# Tuning an antibody against a bacterial HNH endonuclease

A phenylalanine sits on a loop of our target, a bacterial HNH endonuclease, offering a greasy ring in a site rich in lysines. The binder is an antibody Fv. Nothing here has been assayed: structures and effects on binding are all model predictions.

Target: MSFLNSVDEATQRKEKEKARELRQTAWWKGQKGMGRCFYCHGKTPADQLTMDHKVPIVRGGKSTKKNIVPACKDCNNEKKFLLLDEWIVQREAEGRPLACAGKALE

Starting design: VH: QVQLVQSGAEVKKPGASVKVSCKASGYNFTLLSINWVRQAPGQGLEWMGEIEIRMGTAYYDEKFQGRVTMTRDTSISTAYMELSRLRSDDTAVYYCARLSLDEGYSLDYWGQGTTVTVSS VL: DIQMTQSPSFLSASVGDRVTITCRASQSIENDLAWYQQKPEKAPKRLIYKASSLASGVPSRFSGSGSGTEFTLTISSLQPEDFATYYCQQDYNDYDTFGQGTKLEIK

Predicted starting complex, target first:
Amino acid sequence: MSFLNSVDEATQRKEKEKARELRQTAWWKGQKGMGRCFYCHGKTPADQLTMDHKVPIVRGGKSTKKNIVPACKDCNNEKKFLLLDEWIVQREAEGRPLACAGKALE
Amino acid sequence: QVQLVQSGAEVKKPGASVKVSCKASGYNFTLLSINWVRQAPGQGLEWMGEIEIRMGTAYYDEKFQGRVTMTRDTSISTAYMELSRLRSDDTAVYYCARLSLDEGYSLDYWGQGTTVTVSS
Amino acid sequence: DIQMTQSPSFLSASVGDRVTITCRASQSIENDLAWYQQKPEKAPKRLIYKASSLASGVPSRFSGSGSGTEFTLTISSLQPEDFATYYCQQDYNDYDTFGQGTKLEIK
């Protein structure tokens, strides 16, 4: 079990399996169908949206509708293991504020 | 200074609908979901559902599916819960509460409650 | 659908007593449990999250323990302001469930 990770490997596997199941649902397909990245608000075709855990699995996040958002590949890769508020702070410090920290989609 | 301020008490007849508002302040409204919980007189807390504010999507407890609609207006930082086809056993105090992600998925701030009375 | 059962439903105790309230889940919810305090005609107030973590501003006499299916809330030395109704809540899945409540009254 990795020291950088407070969640054991069995729990991580369980959440990844739950995430795979959630990908097959009409709910998730509807989320992708909105055609936008949650984080940057960029217009993104549904087949290019990834499933992202707002609280990462390695940080104790669960594979539930309350923790799952559609994200473009660039946002998903940049966020990595950060909590959303950690990433907001990092982006503000870099002069690149996240779109999701502002107003909601119209 | 996080605040959730709800609309005032309502008196309704059976068969009507009620729409309760919940105005948020002191945080970025779109970052965290709003939950709705009710409490009938002398009874416990009953979870009704949750709305994810950014995308506007909601999920409801089975008991309310088909009668409840949760929405929001991000321009005024306000969430709404509408319950239709009211019955006398819908008489309750209705609360909105904010979902915390960093402290589990617990409800960290609550509105003051809105009393809805359904009577003939 | 996860059922949450609290015991006891009603408890009478004196100031200074150590009080324990139990919450049982119908299936494992890991540590995804919160405790709330509610005084008459007031909104609930969160006390504990993730089974054992104390919420900001909550007195240290409150503590939580347990995991899986069995959880406890303990008040180490009951104060007059602690007479209230206490609720557990699972937040393991998308469909939260509260226990039925435990009313704590002064003896």
């Amino acid at each position: 079990m990795s020291f950088l990770n407070s969640v054991d490997e069995a729990t991580q596997r369980k959440e990844k399996e739950k995430a795979r199941e959630l990908r097959q649902t009409a709910w998730w397909k509807g989320q992708k169908g909105m055609g936008r990245c949650f984080y940057c608000h960029g217009k993104t075709p549904a087949d290019q949206l990834t499933m992202d855990h707002k609280v990462p699995i390695v940080r104790g996040g669960k594979s539930t509708k309350k923790n799952i958002v559609p994200a473009c590949k660039d946002c998903n890769n940049e966020k990595k293991f950060l909590l959303l508020d950690e990433w907001i702070v990092q982006r503000e410090a870099e002069g690149r504020p996240l779109a999701c920290a502002g107003k909601a989609l119209e | 200074q996080v605040q959730l301020v709800q609309s005032g008490a309502e008196v309704k007849k059976p068969g009507a609908s009620v729409k309760v508002s919940c105005k948020a302040s002191g945080y970025n409204f779109t970052l965290l979901s709003i939950n709705w919980v009710r409490q009938a007189p002398g009874q416990g807390l009953e979870w009704m559902g949750e709305i994810e504010i950014r995308m506007g999507t909601a999920y409801y407890d089975e008991k309310f599916q088909g009668r409840v609609t949760m929405t929001r207006d991000t321009s005024i930082s306000t969430a709404y819960m509408e319950l239709s086809r009211l019955r006398s056993d819908d008489t309750a105090v209705y609360y909105c509460a904010r979902l915390s992600l960093d402290e589990g998925y617990s409800l960290d701030y609550w509105g003051q409650g809105t009393t809805v009375t359904v009577s003939s | 659908d996860i059922q949450m059962t609290q015991s006891p439903s009603f408890l009478s105790a004196s100031v200074g007593d150590r009080v324990t309230i139990t919450c049982r889940a119908s299936q494992s919810i890991e540590n995804d449990l919160a405790w709330y305090q509610q005084k008459p005609e007031k909104a609930p107030k969160r006390l504990i999250y993730k089974a054992s973590s104390l919420a900001s501003g909550v007195p240290s006499r409150f503590s939580g323990s347990g995991s899986g299916t069995e959880f406890t809330l303990t008040i180490s030395s009951l104060q007059p302001e602690d007479f209230a109704t206490y609720y557990c809540q699972q937040d393991y899945n998308d469909y939260d469930t509260f226990g039925q409540g435990t009313k704590l009254e002064i003896k």

Binder residues carry a VH or VL label, and unlabelled residues are the target's. Numbering runs sequentially along each chain. Each mutant is built from, and compared with, the best design so far.

## VH R54F/Y59W and VL D32Q/D94W

Q: Do these mutations make the association less stable?

A: Yes, it is predicted to be less stable. The original residues hydrogen-bond to H41 and C100 (VH R54), lean on K65 (VH Y59), pair with K62 (VL D32) and hold the K65 and K66 backbone (VL D94). The mutant cannot be placed reliably, so its contacts offer no explanation.

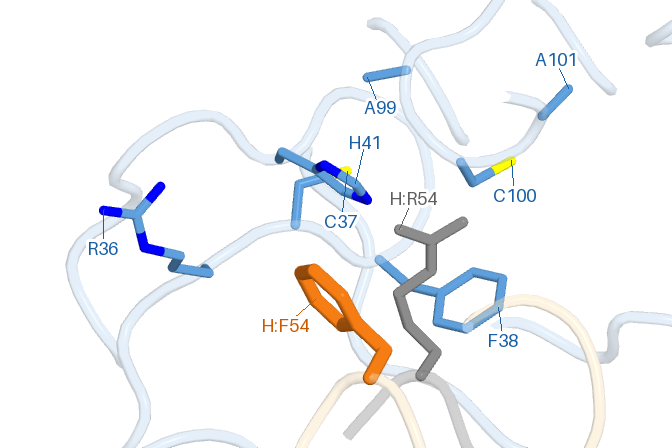
VH R54F, with the old side chain gray, the new one orange, and target residues including F38, H41 and C100 blue. Each close-up shows one of several predicted models, with close polar atoms joined by dashes; some don't hold up in repeat predictions, and the text doesn't count them.

## VH R54V

Q: Quick check on VH R54V: gain, loss, or wash?

A: A large predicted gain, and it carries forward. Valine gives up arginine's hydrogen bonds but still nestles against F38, H41 and C100, and its backbone bonds to that of L105. A compact nonpolar residue probably fits this patch better. Elsewhere, VH T30 reaches K103 and VH E50 pairs with K66, while VL N93 releases K66.

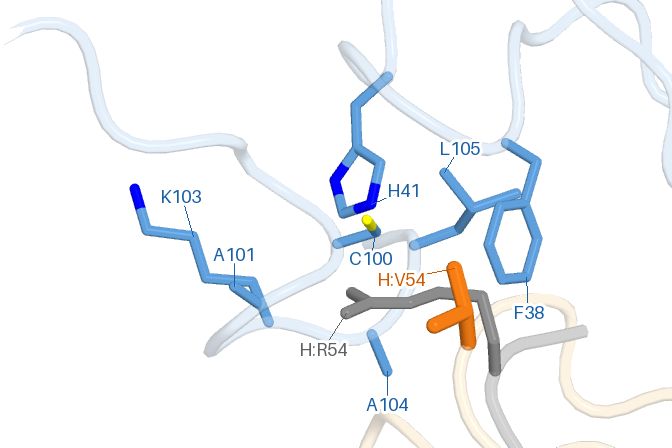
VH R54V beside F38, H41, C100 and L105.

## VH Y105F and VL D32A/Y92R/D94R

Q: Would this mutant hurt the binder's grip?

A: Yes, predicted binding is far weaker, and the antibody sits differently. VH 105 leaves K62, K66 and N67 for G35, R36 and K43. VL 32 loses its K62 salt bridge, while VL 92 and VL 94 abandon K14 and K65. Removing acids and adding arginines plausibly sets the binder against these lysines.

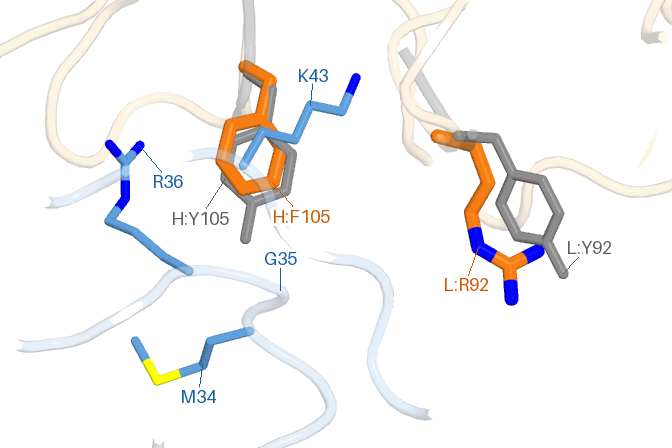
VH Y105F and VL Y92R near G35, R36 and K43, with the old binder laid onto the new pose.

## VH M55R

Q: If we introduce VH M55R, does binding go down?

A: Yes, predicted binding drops. Methionine lies against M34, F38, P70 and L105. Arginine keeps M34 and F38 and hydrogen-bonds to Q31 and the I68 backbone, but brings positive charge near K54. That repulsion may outweigh the new bonds.

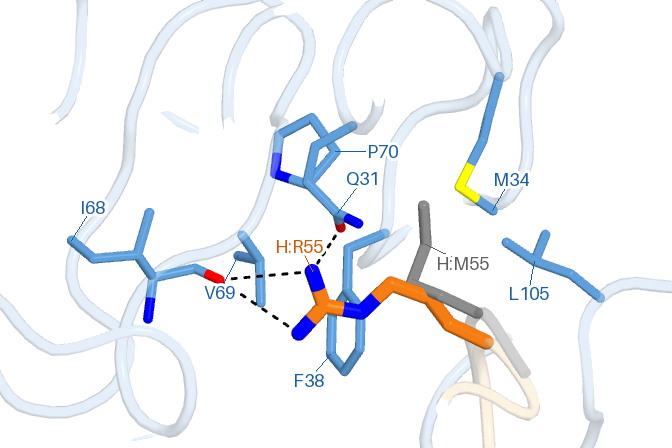
VH M55R among Q31, M34, F38 and I68.

## VL D91T

Q: Is VL D91T going to bind worse?

A: No, about equally in the prediction. Neither aspartate nor threonine makes a lasting target contact in this design, and the aspartate stays.

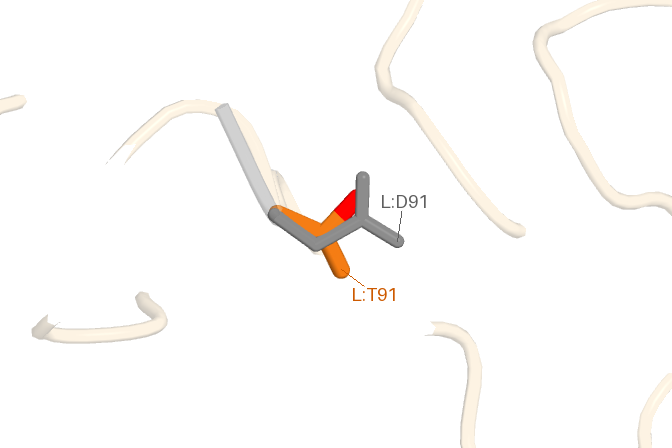
VL D91T, with no target residue close enough to draw.

## VH N28R/M55R/S100R and VL E30D

Q: Does this combination make the association less stable?

A: No, the modelled association becomes more stable, and all four mutations carry forward. VH R28 trades a hydrogen bond to the A101 backbone for packing there and a salt bridge with E92. VH R55 again bonds to Q31 and I68, VH R100 has no steady partner, and VL D30 preserves the bridges to K14 and K62.

Since VH M55R alone was unfavorable, the E92 bridge is a tempting explanation, but this mutant cannot assign credit.

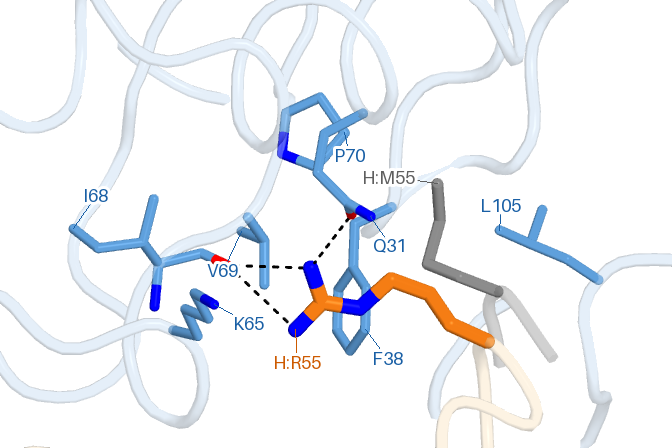
VH M55R near Q31, F38, I68 and V69.

## VH R28N/V54R/R55M and VL D30E

Q: Gain, loss, or wash for these reversions?

A: A large predicted loss. VH 28 loses E92, VH 54 loses its backbone bond to L105, VH 55 loses Q31 and I68, and VL 30 keeps K62 but drops K14. A new salt bridge from VH R100 to D85 apparently cannot compensate.

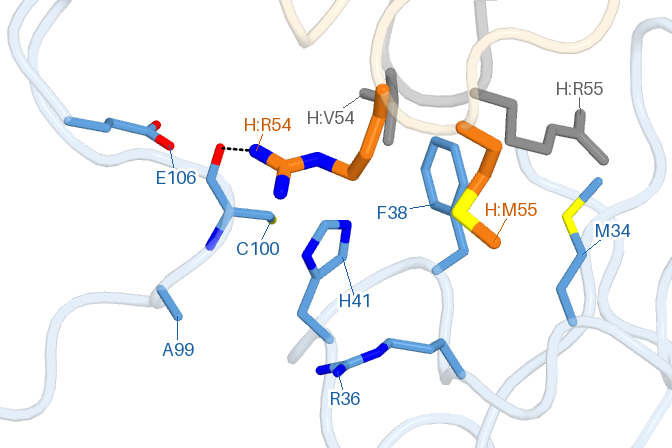
VH V54R/R55M beside M34, F38, H41 and C100.

## VH D102S

Q: Would VH D102S loosen the binder's grip?

A: No, binding is expected to hold steady. Serine rests against L83 as aspartate does, suggesting that the charge matters little here. The mutation is not kept.

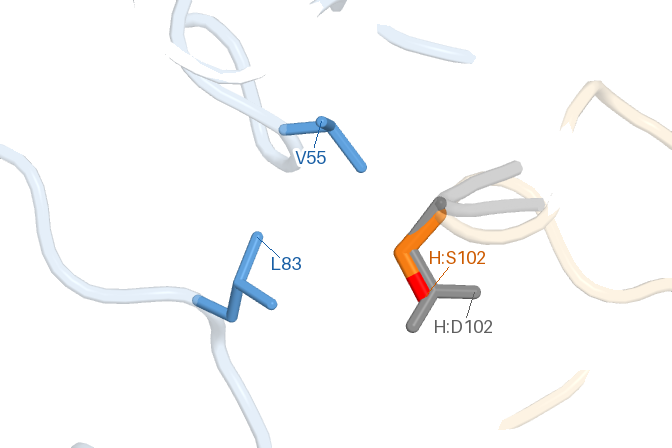
VH D102S next to V55 and L83.

## VL D94Y

Q: If we introduce VL D94Y, does binding go down?

A: Yes, predicted binding drops sharply. Aspartate touches T64 and hydrogen-bonds to the backbone of K65 and K66. Tyrosine still touches both lysines but loses T64 and those bonds. A short carboxylate is well suited to accepting bonds from backbone amides, a job the bulky ring probably cannot do here.

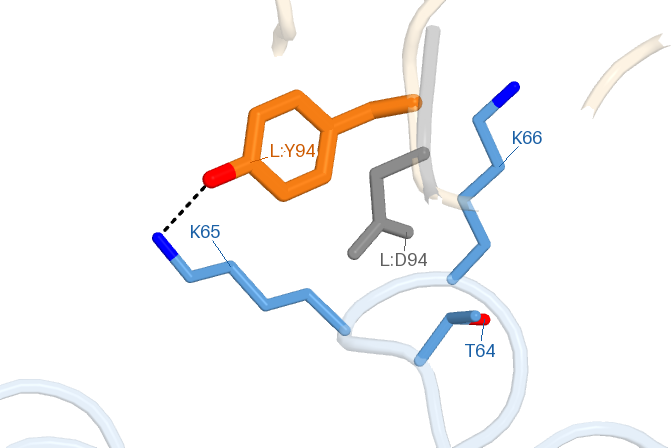
VL D94Y beside T64, K65 and K66.

## VH T30I/R55V/L101W and VL D32M

Q: Is this mutant going to bind worse?

A: Yes, far worse by prediction. Beforehand, VH T30 bonds to the C100 and A101 backbone, VH R55 bonds to Q31 and I68, VH L101 lies against K54 and K66, and VL D32 pairs with K62. Stripping out polar groups may be costly, but no trustworthy pose emerges to show why it fares so poorly.

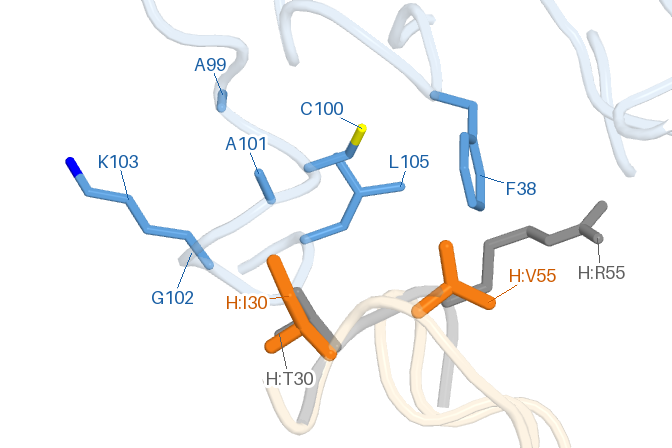
VH T30I/R55V laid onto the earlier design's pose, near F38, C100, A101 and K103.

## VL Y92Q

Q: Does VL Y92Q make the association less stable?

A: No, computed stability is about the same. Tyrosine only grazes K14, K18 and K62, and glutamine brushes the latter two, so little seems to be at stake. Tyrosine stays.

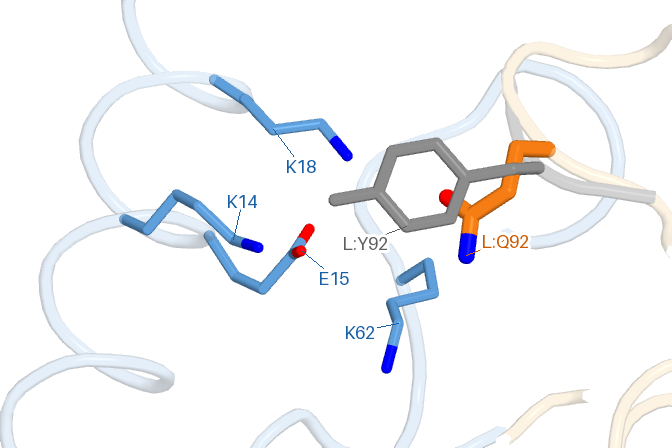
VL Y92Q near K14, K18 and K62.

## VH R28Y

Q: Quick check on VH R28Y: gain, loss, or wash?

A: A large predicted loss. Tyrosine spreads across I88, A101, K103 and A104 but forfeits the E92 salt bridge. VH R55 also slips off M34 and V69 and sits near the positive K54. The ring's extra packing appears a poor substitute for the charge pair.

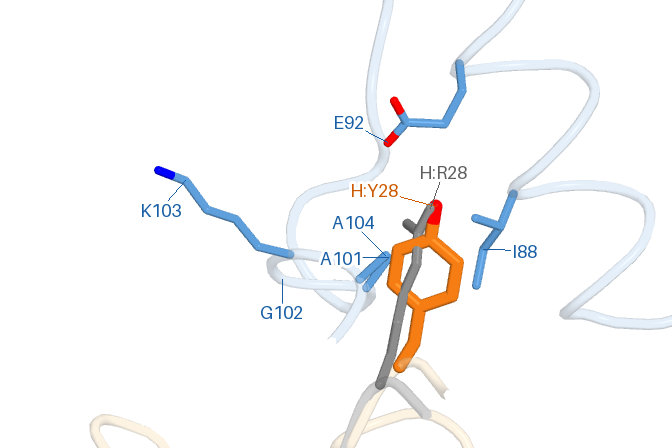
VH R28Y among I88, E92, A101 and K103.

## VH V54I/L101I and VL D30G/D94L

Q: Would these mutations hurt the binder's grip?

A: Yes, they greatly weaken modelled binding. VH I54 retains F38 and the L105 backbone bond, and VH I101 keeps K54 while exchanging K66 for V55 and N67. The VL changes look more suspect, though neither is isolated: glycine loses the K14 and K62 bridges, and leucine loses the bonds to the K65 and K66 backbone.

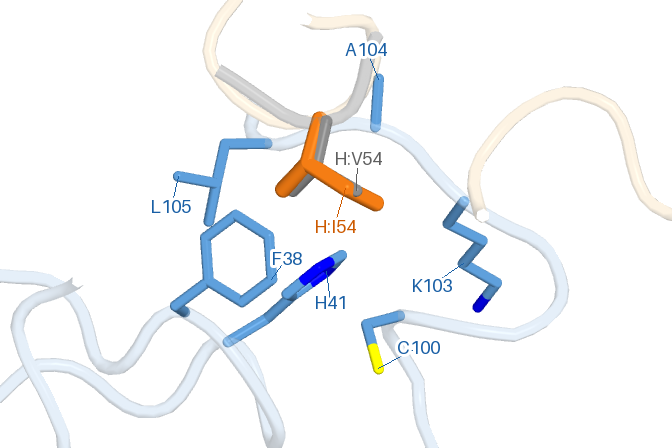
VH V54I beside F38, C100 and L105.

## VH D102S/Y105F and VL D91A/Y92D

Q: If we introduce this set, does binding go down?

A: No, it holds steady in the model. VH S102 only skims L83, VH F105 loses tyrosine's hydrogen bonds to K62 and T64, and VL A91 gives up the K66 bridge that aspartate makes in the best design so far. New salt bridges may offset this: VL D92 with K62, VL D96 with K66, and VH R100 with D85. The set is not adopted.

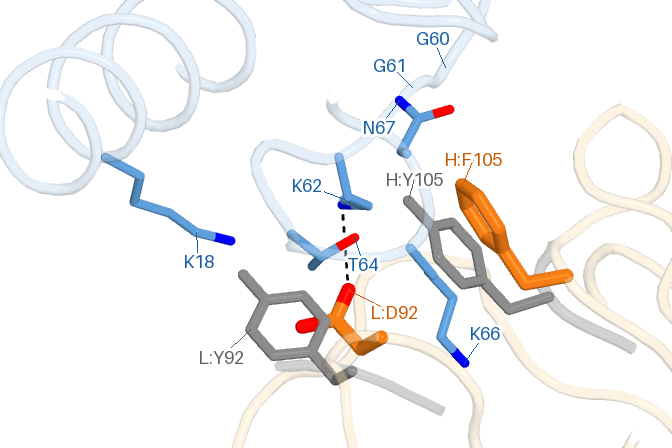
VH Y105F and VL Y92D around K62, T64, K66 and N67.

## VH E50R

Q: Is VH E50R going to bind worse?

A: No, it is predicted to bind about equally. Arginine still touches K66, although both VH 50 and VL D91 lose their salt bridges to it. New hydrogen bonds from VH Y59 to W27 and VH Y105 to N67 may help, but the contacts do not fully explain this tolerance. Glutamate stays.

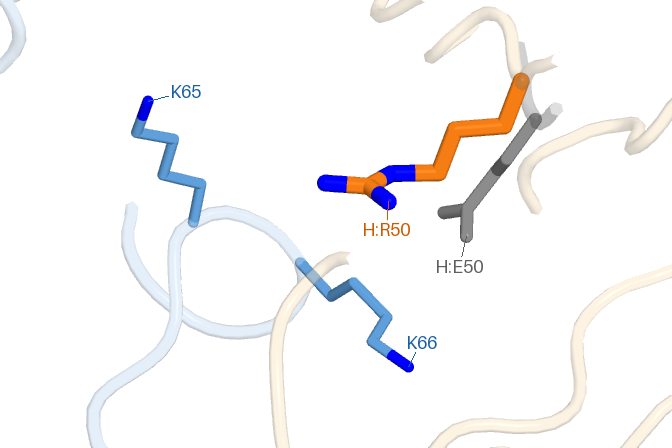
VH E50R next to K65 and K66.

## VH R28N/R55M/Y105F and VL D91A

Q: Do these mutations make the association less stable?

A: Yes, predicted stability falls. VH 28 swaps the E92 bridge for a bond to the A101 backbone, VH 55 and VH 105 trade hydrogen bonds for packing, and K66 pairs with VL D96 instead of VL D91 and VH E50. VH Y105F and VL D91A were tolerated in other company, so losing E92 is a plausible cause.

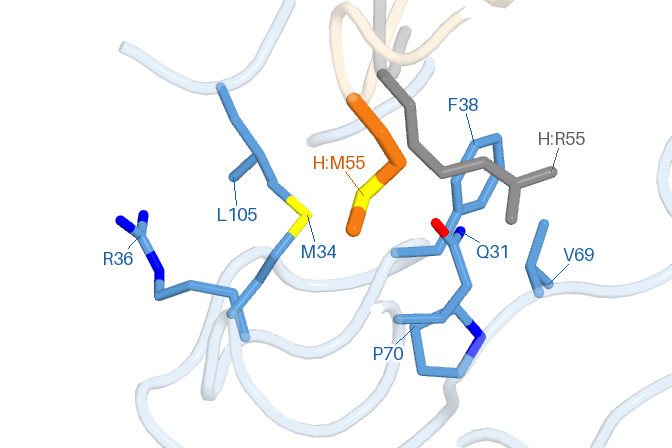
VH R55M among Q31, M34, F38 and P70.

## What this target wants

The best design overall carries VH N28R/R54V/M55R/S100R and VL E30D. It is predicted to bind far better than the start, with a confidently modelled interface.

Final design: VH: QVQLVQSGAEVKKPGASVKVSCKASGYRFTLLSINWVRQAPGQGLEWMGEIEIVRGTAYYDEKFQGRVTMTRDTSISTAYMELSRLRSDDTAVYYCARLRLDEGYSLDYWGQGTTVTVSS VL: DIQMTQSPSFLSASVGDRVTITCRASQSIDNDLAWYQQKPEKAPKRLIYKASSLASGVPSRFSGSGSGTEFTLTISSLQPEDFATYYCQQDYNDYDTFGQGTKLEIK

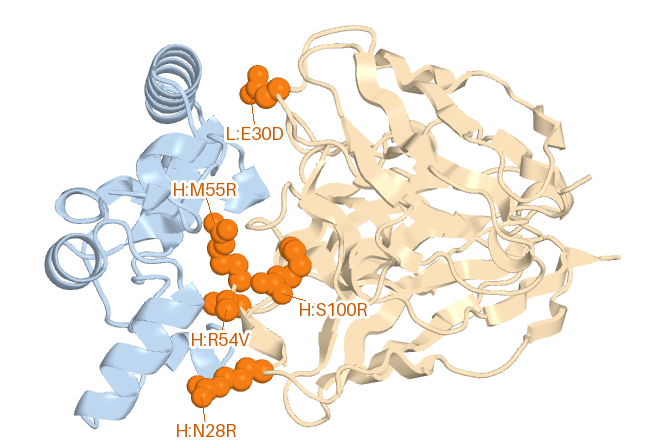
The final complex, with the target pale blue, the binder pale orange and side chains that differ from the start as orange spheres.

The predictions most clearly favor three side chains: a compact, nonpolar valine at VH 54 against F38 and L105, an arginine at VH 28 to reach E92, and an aspartate at VL 94 to hold the K65 and K66 backbone. Each is supported by a single mutation.

Acids at VL 30 and VL 32, facing the K14 and K62 patch, also seem favored, though that evidence comes only from combinations. VH R55 bonds to Q31 and I68, but was unfavorable when introduced alone. VH 50, VH 102, VL 91 and VL 92 tolerate the single substitutions tried.

The predictions argue against arginine at VH 54, tyrosine at VH 28 or VL 94, and removing several lysine-facing acids from among VL 30, VL 32 and VL 94 at once.